Side-chain substitutions in a minibinder against a Phyllotreta striolata C-type lectin domain-containing protein

The target, a C-type lectin domain-containing protein from Phyllotreta striolata, is represented by this sequence: MHSFLAIFCLFVCLSWTEAKEVSQEFHKVQGVNKTYFIYPEKRNANDASILCGNNGLELLTINNDEETEEITLEVVSARNFNETFWTSGYYTLEMNWVWGSTNQPITYTNWGKGQPTDGIPNKDCILFTQEDYEGTWINADCQEEHVPICEQVIY

The starting binder is a three-helix protein of 69 residues: MTEEEKDKLEIWQTAKYARKNEAKGPNSPKAKWLQRRLNEAAEKGGLDLGKLDAFMEEMDKVMAEAIKK

The site centres on a target helix that presents acidic E66, E69 and E70, followed by T72, L73, V76 and S77. Around it lie target residues V29 to V32, R79, F81, and D132 to E134. The binder's first helix supplies most of the contacts, its second sets W33 against target G31, V32, E70 and L73, and its third reaches target D132 and Y133. All structures and outcomes described here are computed, and none has been measured. Each variant is compared with the baseline, the best design up to that point.

The first variant combines L9M, K20E and R37I. Binder L9 rests against target F81 and Y133, K20 forms a salt bridge with target E69, and R37 hydrogen-bonds to the backbone of target L73. Together, the substitutions are a large predicted setback for binding, and no reliable complex emerges. Repulsion between the new glutamate and E69 may contribute, although its effect is not isolated.

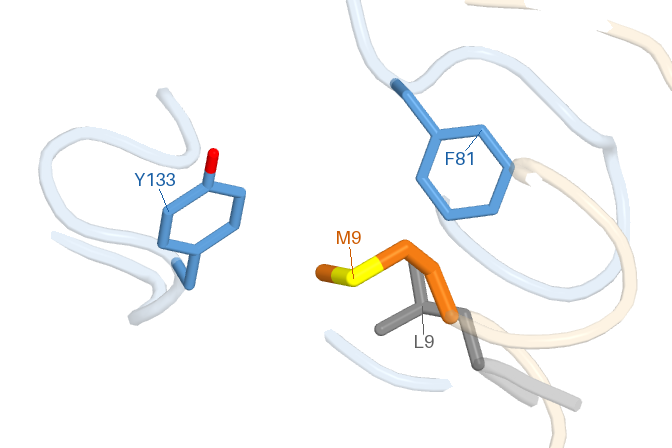
L9M beside target F81 and Y133, with the old side chain gray, the new one orange and target residues blue. Only one of the repeated predictions is pictured each time, with dashes for its possible hydrogen bonds; only those that persist from model to model count as bonds in the text.

K6F and W12F replace a lysine lying against target R79 and F81 and a tryptophan that grazes target Y133. The binder is now expected to bind far less readily. Its placement is uncertain, so contacts cannot show which substitution is responsible.

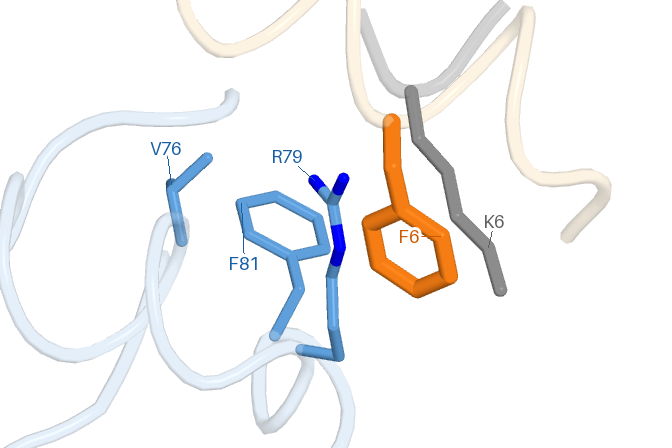
K6F beside target V76, R79 and F81.

K6W and K20R alter the lysines that meet target R79 and F81, and target E69, respectively. Predicted binding is tighter, and this variant becomes the baseline. Binder W6 keeps both neighbours, R20 bridges target E69 and E134, and W12 settles against target Y133. A broader packing surface or the added salt bridge could explain the gain.

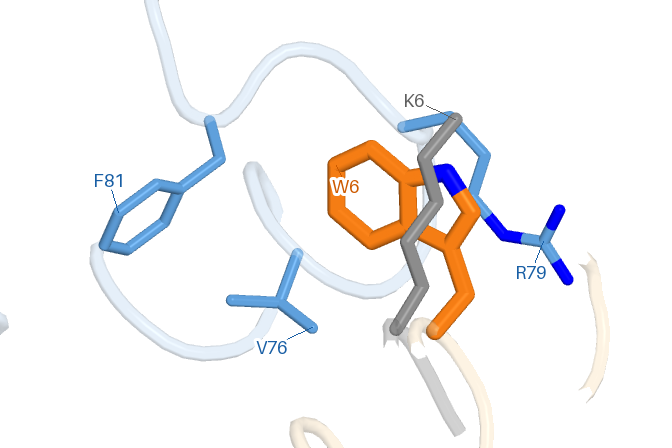
K6W beside target V76, R79 and F81.

Y17F, R20M and K30S each remove a polar or charged group. Binder Y17 covers target E69, T72 and L73 and hydrogen-bonds to E134, while R20 pairs with target E69 and E134, and K30 with target E69 and E70. The variant is predicted to underperform the baseline. F17 keeps its packing on the target helix but loses E134, and M20 and S30 scarcely reach the target. The acidic patch probably loses too many partners.

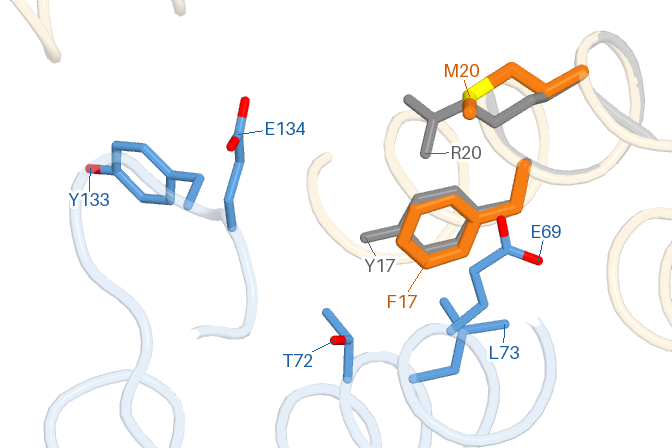
Y17F and R20M beside target E69, T72, L73 and E134.

K30Q alone replaces the second-helix lysine that contacts the backbone of target E66 and pairs with E69 and E70. It is computed to enhance affinity and joins the baseline. Binder Q30 retains the E66 contacts and hydrogen-bonds to E69, while binder R20 loses its bridge to E69. Position 30 apparently needs reach and hydrogen bonding more than charge.

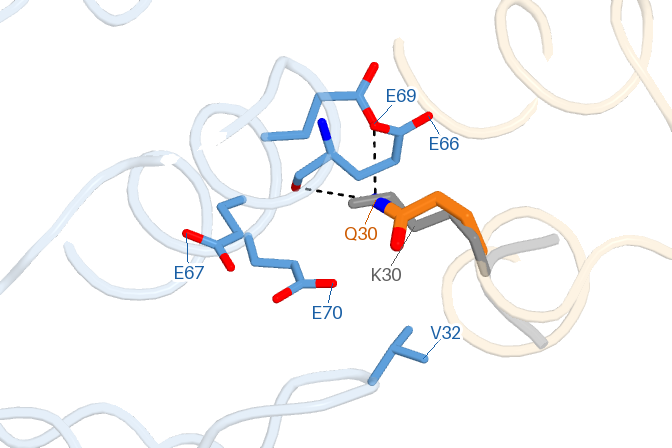
K30Q beside target V32, E66, E69 and E70.

Y17F, Q30K and A66E change residues that respectively hydrogen-bond to target E134, hydrogen-bond to target E66 and E69, and brush target Y133. The combination is a modelled setback for binding. F17 lacks the E134 bond, K30 recovers its salt bridges, and the new glutamate finds no stable partner. Reversing the favourable K30Q plausibly accounts for some of the loss.

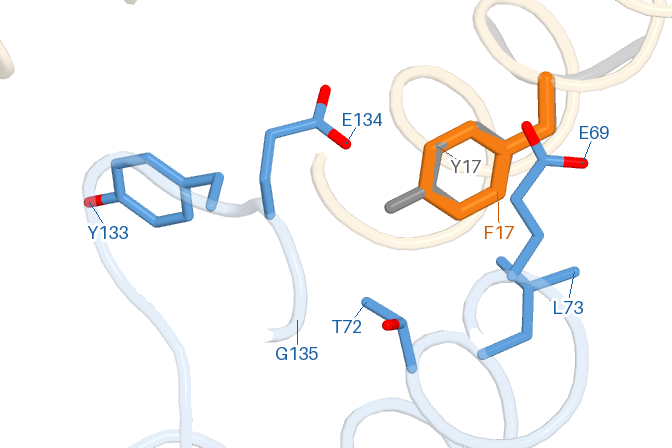
Y17F beside target E69, T72, L73 and E134.

R20A and L34F replace an arginine paired with target E134 and a leucine just within reach of target E69 and L73. The binder is predicted to engage far less readily, and it has no dependable pose. The missing salt bridge or crowding by the new ring could be responsible.

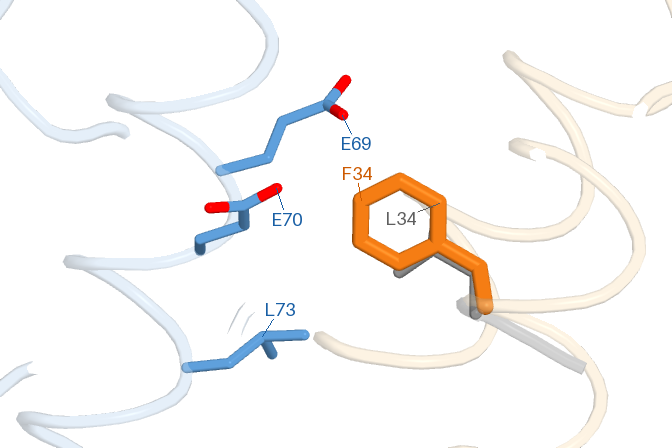
L34F, laid onto the earlier design's pose, beside target E69, E70 and L73.

K16P replaces a first-helix lysine that bonds to the backbone of target Y133 and pairs with E134. Computed binding is far looser than the baseline's, with no convincing placement. Proline lacks the amide hydrogen used in helical bonding, so it probably distorts the main binding helix.

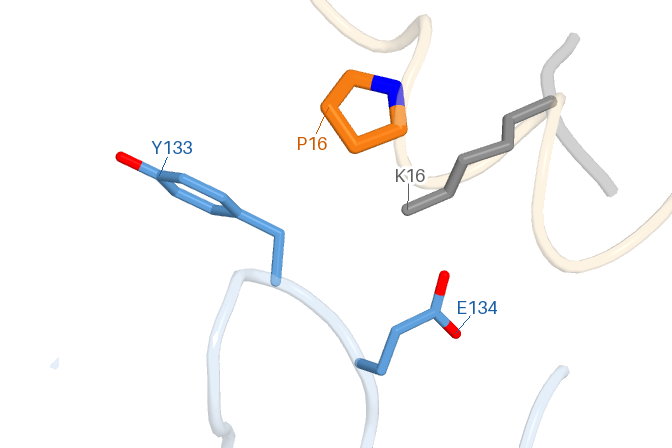
K16P, laid onto the earlier design's pose, beside target Y133 and E134.

Q13D and R37Y alter a glutamine bonded to the backbone of target Y133 and an arginine that now only skims target V29, L73 and S77. The variant is predicted to fall far short of the baseline, and its pose is unresolved. Aspartate cannot donate glutamine's hydrogen bond, which may matter, but the tyrosine could also contribute.

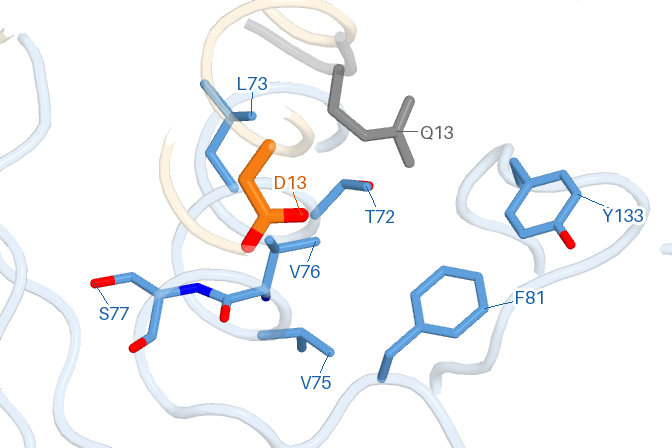
Q13D, laid onto the earlier design's pose, beside target T72, L73, V76 and Y133.

P29F replaces a second-helix proline in marginal contact with target V32. It is computed to lower affinity sharply. F29 makes no lasting contact, while binder L9 and E10 lose target V76 and binder K16 loses its bond to target Y133. These distant losses suggest a shift in how the binder sits.

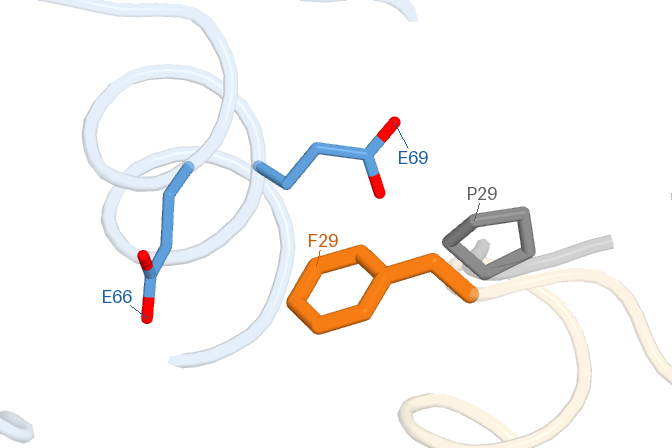
P29F, with the old binder laid onto the new pose, beside target E66 and E69.

Y17H and I67Y change the tyrosine over target E69, T72 and L73 and the third-helix isoleucine against target D132 and Y133. The pair is a large predicted setback. Binder Y67 keeps the same neighbours, whereas H17 hydrogen-bonds to E69 but loses target T72 and E134. The smaller, more polar ring may cover the helix less well, though neither substitution is tested alone.

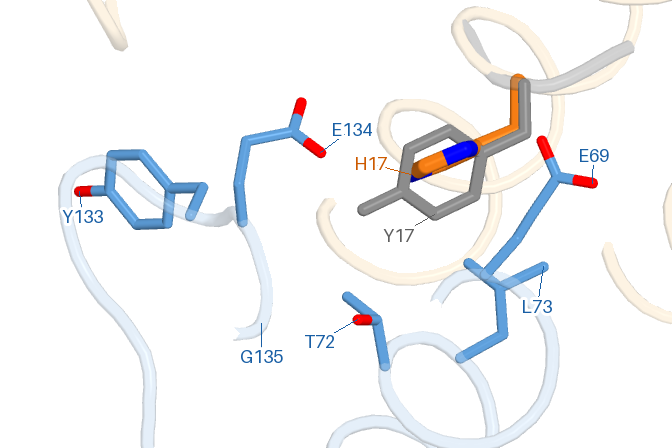
Y17H beside target E69, T72, L73 and E134.

L9Y, K16V and R20K replace a leucine against target V76 and F81 and two basic residues paired with target E134. The binder is now expected to bind more readily, and all three pass into the baseline. Y9 spans target V76, F81 and Y133, K20 pairs with target E69, and V16 has no persistent contact. Binder K24 also gains a bridge to target E66, and R37 a bond to the backbone of target L73. Fuller aromatic packing may contribute, and the E134 bridges appear dispensable in this combination.

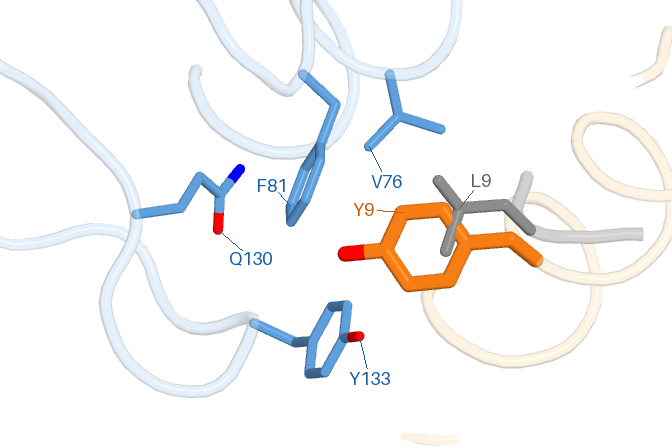
L9Y beside target V76, F81, Q130 and Y133.

L34M replaces the leucine at the fringe of target E69 and L73. Predicted binding is looser than the baseline's. M34 packs against both, but binder R37 loses its bond to the L73 backbone, a cost that may outweigh the added packing.

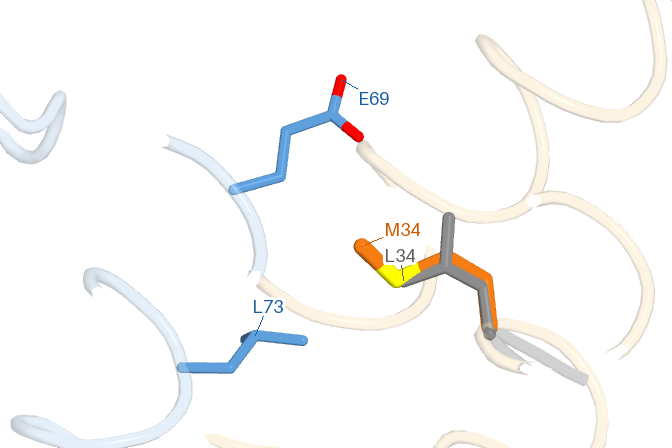
L34M beside target E69 and L73.

E3M, W6D and N21E change a glutamate paired with target R79, the tryptophan over target V76, R79 and F81, and an asparagine bonded to target E69. The variant is modelled to underperform the baseline. M3 disengages, D6 pairs with R79 but loses V76, and E21 lies near target E66 and E69. Charge repulsion and reduced packing are both plausible causes.

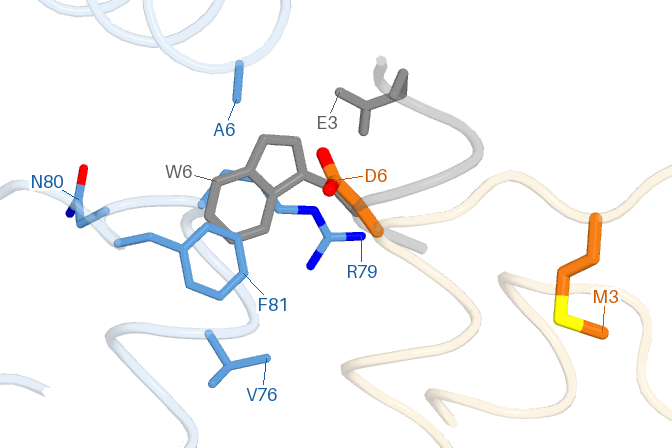
W6D and E3M beside target V76, R79, N80 and F81.

Q30V replaces the binder glutamine that hydrogen-bonds to target E69 and the E66 backbone. It is predicted to be strongly affinity-lowering. Valine touches target V32 and E66 but forms neither bond, and binder R37 loses its bond to target L73. Nonpolar contact seems a poor replacement for hydrogen bonding here.

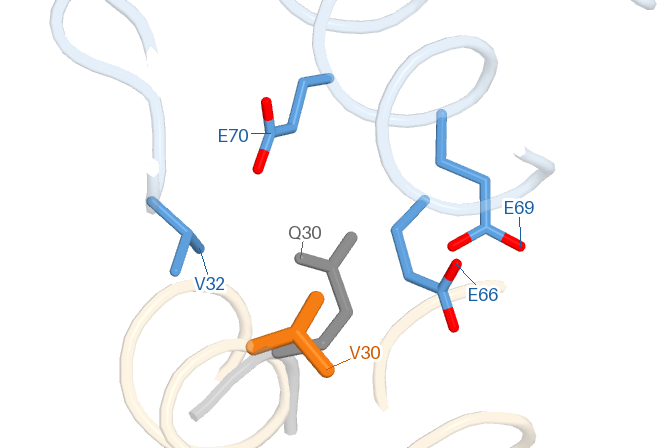
Q30V beside target V32, E66, E69 and E70.

N21G removes the side chain bonded to target E69. It is a computed setback for binding. Glycine makes no sustained contact, and the bridge from binder K24 to target E66 also disappears. The lost hydrogen bond and a more flexible helix may both contribute.

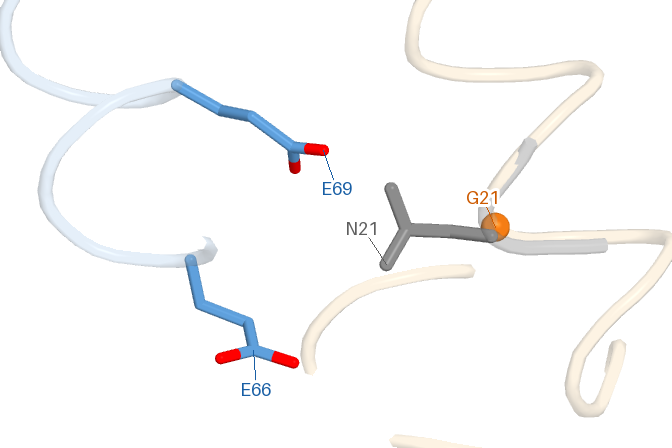
N21G beside target E66 and E69.

The best design overall carries K6W, L9Y, K16V and K30Q, with position 20 restored to lysine. Its interface is confidently modelled, and it is predicted to bind far better than the starting design.

Its sequence is: MTEEEWDKYEIWQTAVYARKNEAKGPNSPQAKWLQRRLNEAAEKGGLDLGKLDAFMEEMDKVMAEAIKK

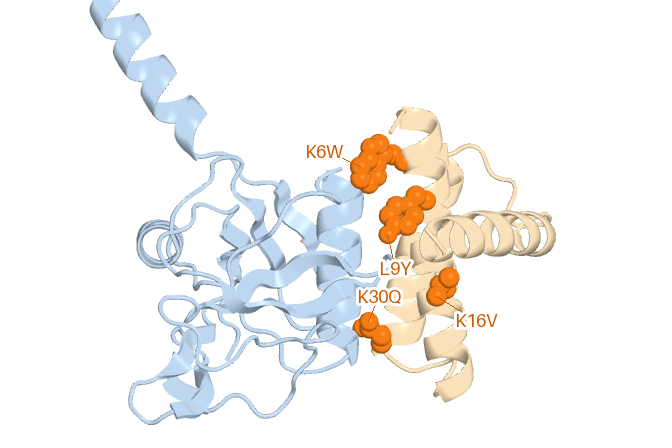
The final complex, with the target pale blue, the binder pale orange and side chains that differ from the start as orange spheres.

Against this target, the predictions favour aromatic packing on the patch formed by V76, F81 and Y133, supplied by binder W6 and Y9, although each arrives with other substitutions. Acidic binder residues E3, D7 and E10 surround target R79. Binder Y17 and W33 cover target L73, Q13 bonds to the backbone of target Y133, and third-helix M63, A66 and I67 pack against that same tyrosine. Opposite target E66 and E69, the favoured arrangement has lysines at binder positions 20 and 24, asparagine at 21 and, on the clearest evidence, glutamine at 30.

The predictions disfavour proline at binder position 16, glycine at 21, phenylalanine at 29, valine at 30 and methionine at 34. With less certainty, because the substitutions come in groups, they also disfavour replacing Y17, removing the positive charge at 20, and placing acidic side chains at 13, 20 or 21.